User: A tryptophan sits within the acidic tail of this Oscillatoriales DUF4327 family protein, where a nanobody is modelled to bind.

Target: MTQQVIHPMVKMQRQVRSLVESNLIKPSDSLWKIALLYGDEWPHWKKELLEFGFTTQDPISDLLAVEAWEEE

Starting nanobody: QVQLQESGGGLVQAGGSLRLSCAASGNISNIASMGWYRQAPGKERELVASIFSSGTTDYADSVKGRFTISRDNAKNTVYLQMNSLKPEDTAVYYCAADERRRLSSGGGRIRVRKYWGQGTQVTVSS

Predicted starting complex, target first:
Amino acid sequence: MTQQVIHPMVKMQRQVRSLVESNLIKPSDSLWKIALLYGDEWPHWKKELLEFGFTTQDPISDLLAVEAWEEE
Amino acid sequence: QVQLQESGGGLVQAGGSLRLSCAASGNISNIASMGWYRQAPGKERELVASIFSSGTTDYADSVKGRFTISRDNAKNTVYLQMNSLKPEDTAVYYCAADERRRLSSGGGRIRVRKYWGQGTQVTVSS
Repeated sequence: MTQQVIHPMVKMQRQVRSLVESNLIKPSDSLWKIALLYGDEWPHWKKELLEFGFTTQDPISDLLAVEAWEEE
Repeated sequence: QVQLQESGGGLVQAGGSLRLSCAASGNISNIASMGWYRQAPGKERELVASIFSSGTTDYADSVKGRFTISRDNAKNTVYLQMNSLKPEDTAVYYCAADERRRLSSGGGRIRVRKYWGQGTQVTVSS
């Protein structure tokens, strides 16, 4: 499968990083915290998280620490 | 660095059962999750079931109550028990594993890498 120019999780990372920078969430919070902020969009984000190996109980800091999304 | 070997596919009549196995080998210490995807002719590959290192599981709505994912940690093997099979379940089933590895150099901290098996055919006849 050809990797896209922008991996789907990079878009999520950018949005989550913006929320951290605005002090709406903390890096130590669980990814569940995103559900409280995104409402109707949460099913989409939950699916993306699960498909790329994250549980909703992982800390936000782990998602933000990813610098490479690869497939073999 | 990670090899996945599927087995257990085949031909079965509607209402029947199959159990798929996916054995992981190689450098498996950083695998955060494993799961099953399927792809039917003319359709996109879709997630069927996932199991995480924590033991948490997730299922596609279309298979809830019929399929069960489980893990044998001693054998590094993940199973998909498929019951009450329907012709609509006909597809190539792929095992996948998600590695979450900390990087030791540069400005990066974590690399996420997905590995795929070669696929096993499941055919459900009426």

How do they meet?

Expert: Binder CDR3 pairs backbones with the target strand around W69 and offers arginines to nearby acids, while CDR2 covers target L50 to T55. Numbering is sequential along each chain, not an antibody scheme. All structures and outcomes here are computed, not measured.

User: Would swapping the starting design for the M34V, S105D variant improve binding?

Expert: Yes, a predicted improvement, making it the running best. Neither position touches the target steadily before or after. Binder L47 gains contact with target L50, but the cause is unclear.

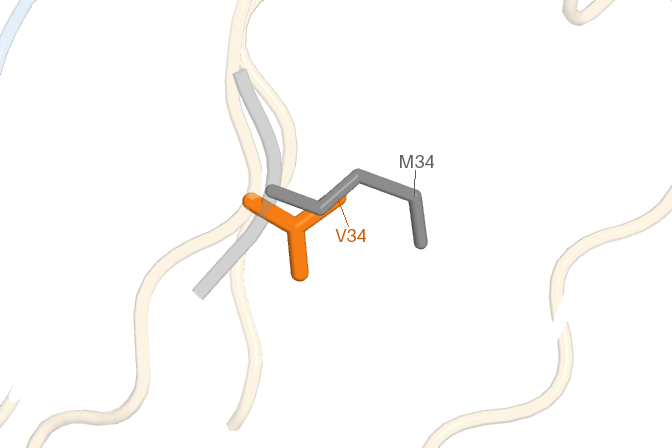
M34V, with no target residue close enough to draw; close-ups show old side chains gray, new ones orange and target residues blue. Throughout, dashed lines are the polar contacts of just the one model drawn; the text follows the consensus of the predictions, so the two can differ.

User: Gain, loss or no change from F52R with G108I?

Expert: A large predicted loss, with no reliable pose. Binder F52 covers target L50, G53, F54 and T55, a patch that probably suits a ring better than a charge. Binder G108, which only grazes target A65, also changes.

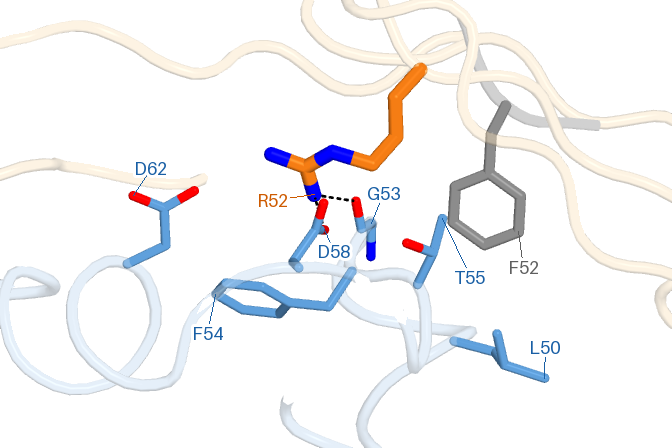
F52R with target L50, G53, F54, T55, D58 and D62.

User: What's the verdict on F52L with Y115W?

Expert: Very unfavourable: the prediction cannot place the binder confidently. Leucine stays hydrophobic but lacks the flat ring, while tryptophan enlarges a residue lying against target E72. Either could be responsible.

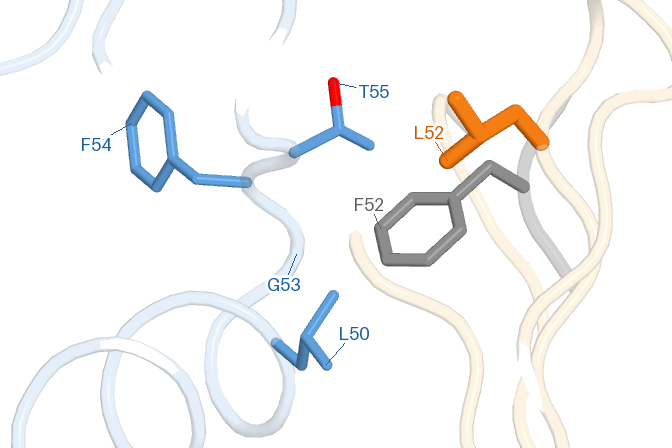
F52L with target L50, G53, F54 and T55.

User: Would the S53R, K114S variant improve on the running best?

Expert: No, a major predicted setback, leaving the pose uncertain. Binder S53 has no steady contact, but K114 reaches target F52 and hydrogen-bonds to the E51 backbone. Serine is probably too short for that.

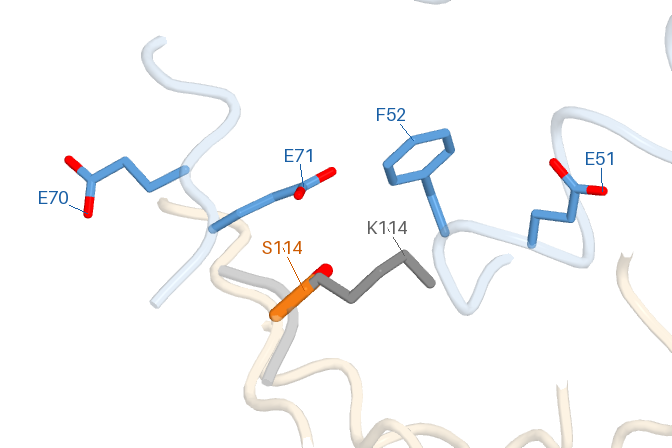
K114S with target E51, F52, E70 and E71.

User: Gain or loss from S33V with I110V?

Expert: A large predicted loss, without a dependable pose. Binder I110 rests against target D62, A65 and V66, and valine offers less surface. At 33, branching might crowd target G53, which serine just brushes.

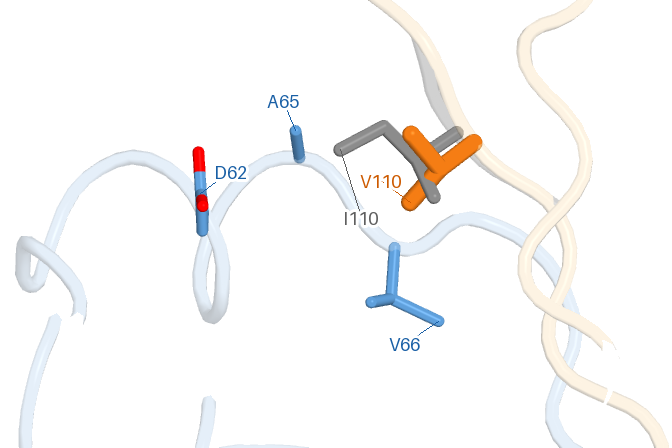
I110V with target D62, A65 and V66.

User: What's the verdict on S33T with L103F?

Expert: Very unfavourable, with no convincing modelled pose. Threonine also branches near target G53, so crowding is plausible, but so is a poor fit for phenylalanine where binder L103 meets target E67.

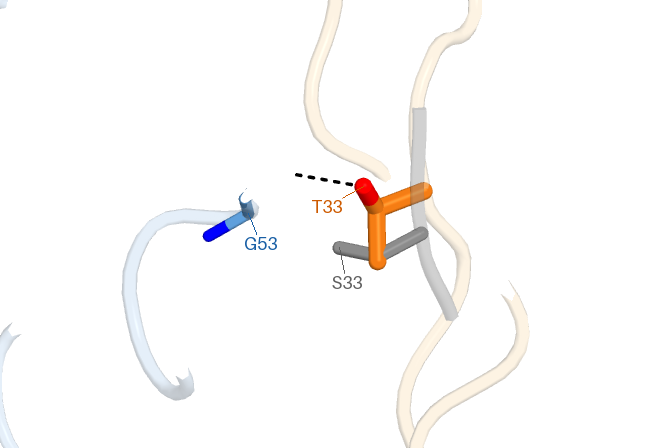
S33T with target G53.

User: Would switching to S33G with D98V help?

Expert: Yes, a large predicted improvement, and the new running best. Binder V98 touches target F52 and G53 as aspartate does, probably sparing the cost of burying a charge. G33 makes no steady contact. Binder R111 gains a salt bridge to target E67, though Y37 loses its hydrogen bond to target E51.

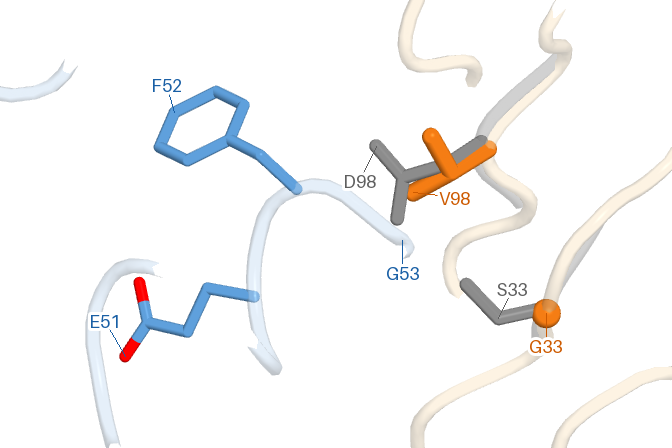
D98V and S33G with target E51, F52 and G53.

User: Gain or loss from F52G with I110L?

Expert: A large predicted loss. Glycine gives up the ring's contacts with target L50, G53 and T55, while binder L110 keeps isoleucine's partners. That points toward the missing ring, although salt bridges to target D62 and E67 also go.

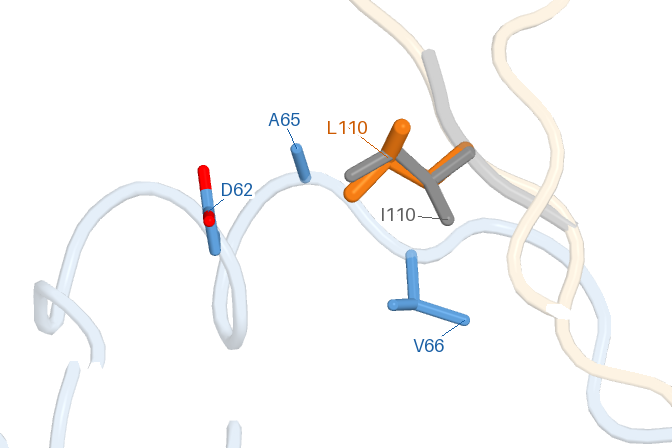
I110L with target D62, A65 and V66.

User: What's the verdict on V112L with Y115K?

Expert: Unfavourable, with weaker predicted binding. Binder L112 adds target F52 and F54 to valine's V66 and W69, and K115 forms a salt bridge with target E72. However, binder R100 loses target D62 and W116 loses some contact with target E71, perhaps because the extra bulk shifts the fit.

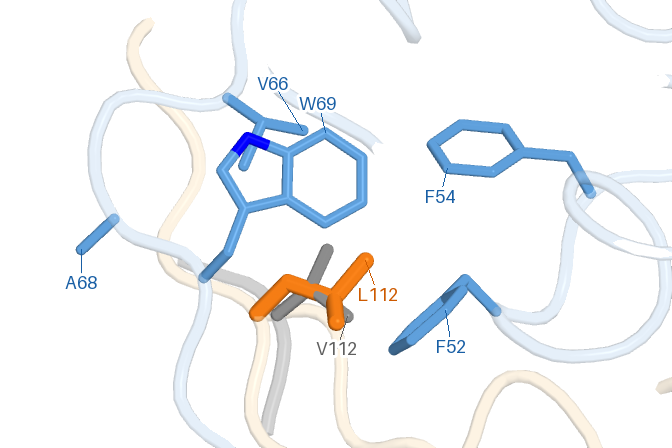
V112L with target F52, F54, V66, A68 and W69.

User: Would the T56S, V98D variant be an improvement?

Expert: No, a predicted setback. Binder S56 loses a faint touch on target Q57, and aspartate returns beside target F52 and G53. Binder Y37 regains its hydrogen bond, yet the design fares worse, supporting the inference that 98 prefers a nonpolar residue.

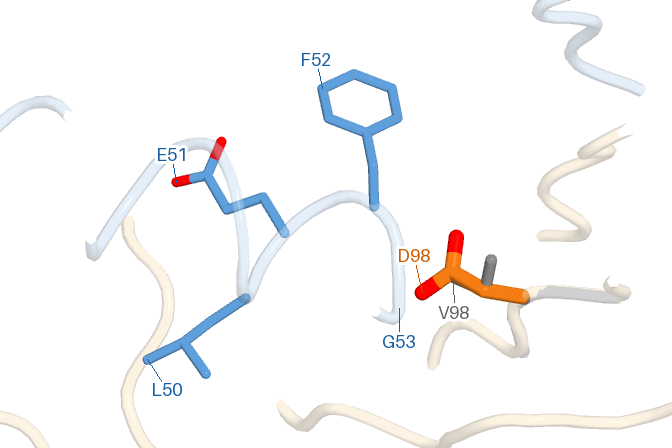
V98D with target L50, E51, F52 and G53.

User: Gain or loss from R109Y with R111K?

Expert: A large predicted loss. Both arginines form salt bridges with target E67, and R111 also with E70. Tyrosine and lysine keep some contact but none of those bridges, suggesting that positive charge alone cannot replace arginine's reach and forked tip.

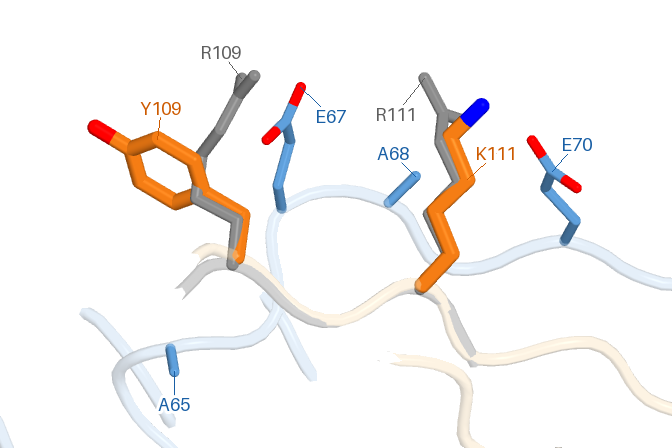
R111K and R109Y with target A65, E67, A68 and E70.

User: What's the verdict on R102G with R113S?

Expert: Very unfavourable, with much weaker predicted binding. Glycine drops the salt bridge to target D62, and serine reduces the one with target E70 to a hydrogen bond. This acidic surface probably misses both charges.

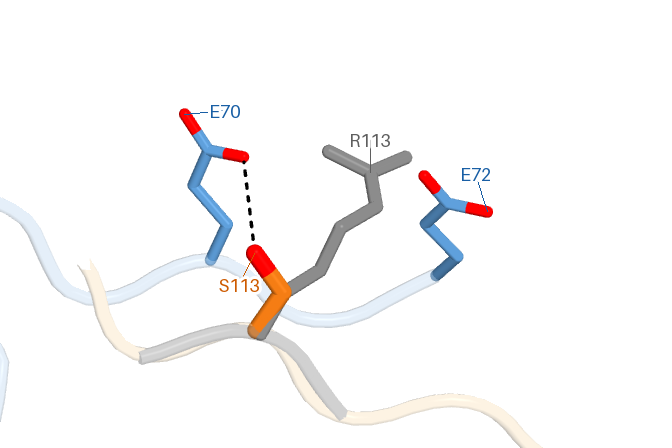
R113S with target E70 and E72.

User: Would swapping in G33S with T56L help?

Expert: Yes, a predicted improvement that becomes the running best. Binder L56 lies against target T55, whereas threonine only skims Q57. The restored S33 brushes target L50 and G53, and binder F52 regains target F54. Leucine plausibly extends the nonpolar cover, though either edit may contribute.

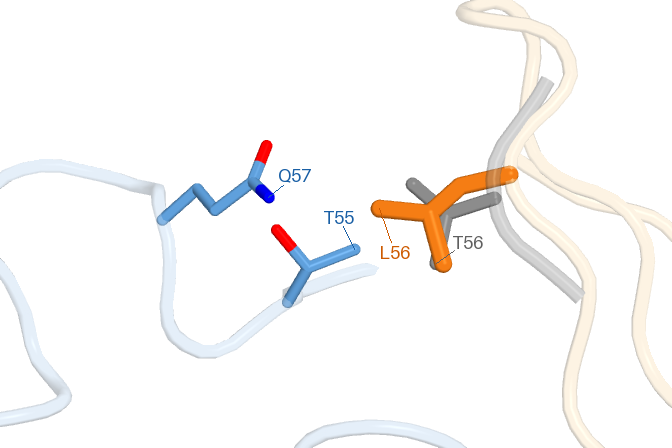
T56L with target T55 and Q57.

User: Gain or loss from I110V with R111G?

Expert: A predicted loss. Valine keeps the backbone hydrogen bonds but no longer reaches target D62, and glycine forfeits salt bridges to target E67 and E70. Binder R102 also loses D62, so backbone pairing seems to need side-chain support.

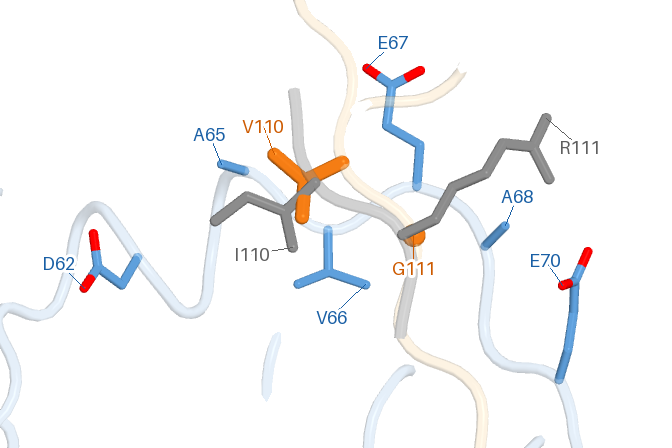
I110V and R111G with target D62, A65, V66, E67, A68 and E70.

User: What's the verdict on R100Y with K114R?

Expert: Very unfavourable for predicted binding. Binder R114 gains salt bridges to target E51 and E71, but Y100 loses those to target D58 and D62, along with contact with F54. Arginine at 100 probably matters because it serves both the acids and the aromatic ring.

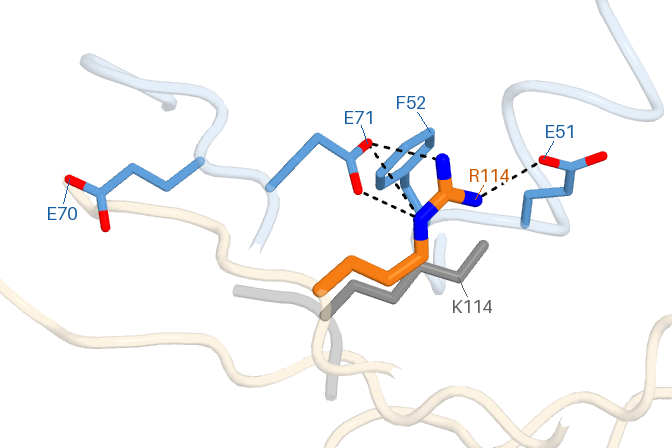
K114R with target E51, F52, E70 and E71.

User: Would the V98A, V112A variant beat the running best?

Expert: No, a major predicted setback. Binder A98 loses target G53. A112 still meets target V66 and W69 and adds F52, but two smaller side chains likely leave this hydrophobic surface underfilled.

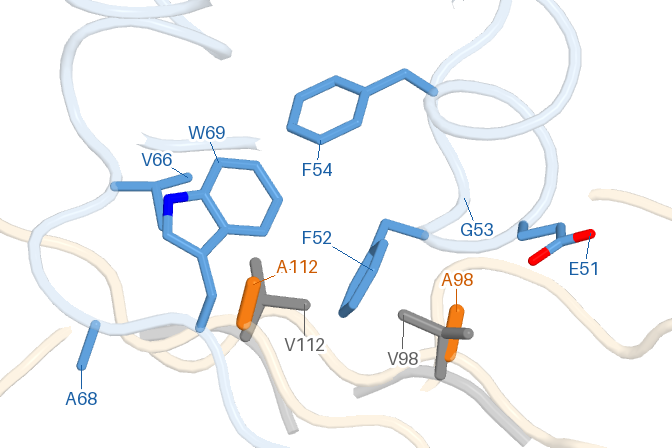
V112A and V98A with target E51, F52, G53, F54, V66, A68 and W69.

User: Gain or loss from L56N with V112K?

Expert: A large predicted loss. Binder N56 only grazes target T55. K112 leaves target V66 and W69 for a salt bridge with E71, and its backbone pairing slides from A68 and E70 to E70 and E72. The strand seems to slip rather than bury a charge, and both bridges to target D62 disappear.

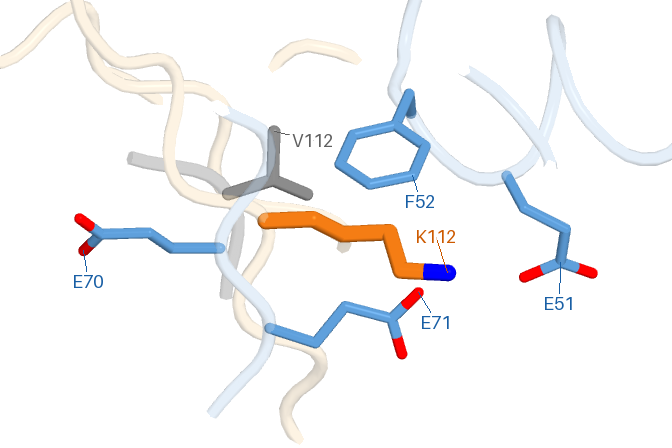
V112K with target E51, F52, E70 and E71, the old binder laid onto the new pose.

User: Which design is best overall, and what does this target want?

Expert: The best carries M34V, T56L, D98V and S105D, and is predicted to bind far better than the start, with a confident interface.

Final nanobody: QVQLQESGGGLVQAGGSLRLSCAASGNISNIASVGWYRQAPGKERELVASIFSSGLTDYADSVKGRFTISRDNAKNTVYLQMNSLKPEDTAVYYCAAVERRRLSDGGGRIRVRKYWGQGTQVTVSS

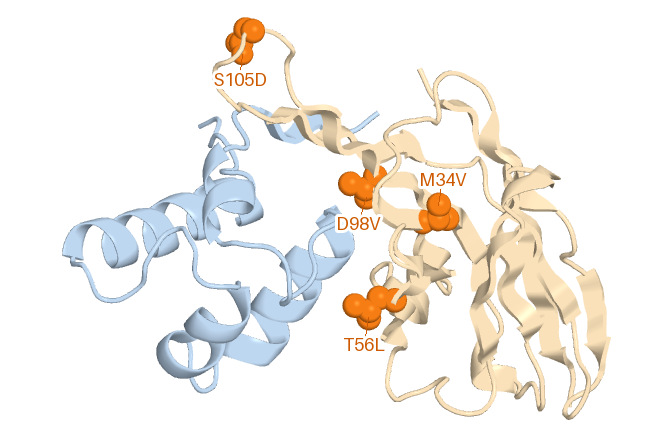
The final complex, target pale blue and binder pale orange, with side chains that differ from the start as orange spheres.

Expert: The predictions favor a nonpolar centre ringed by positive charge. On the binder, that means phenylalanine at 52 over target L50 to T55, leucine at 56 beside it, and valine at 98 against target F52 and G53. Binder I110 and V112 cover target V66 and W69 while pairing backbones with the tail, and K114 continues that pairing. Arginines at 100 and 102 meet target D58 and D62, and those at 109, 111 and 113 meet target E67, E70 and E72.

Because the edits come in pairs, each preference is an inference. The predictions argue against charge at 98 or 112, resizing 112, branching at 33, losing the ring at 52 and trading away those arginines.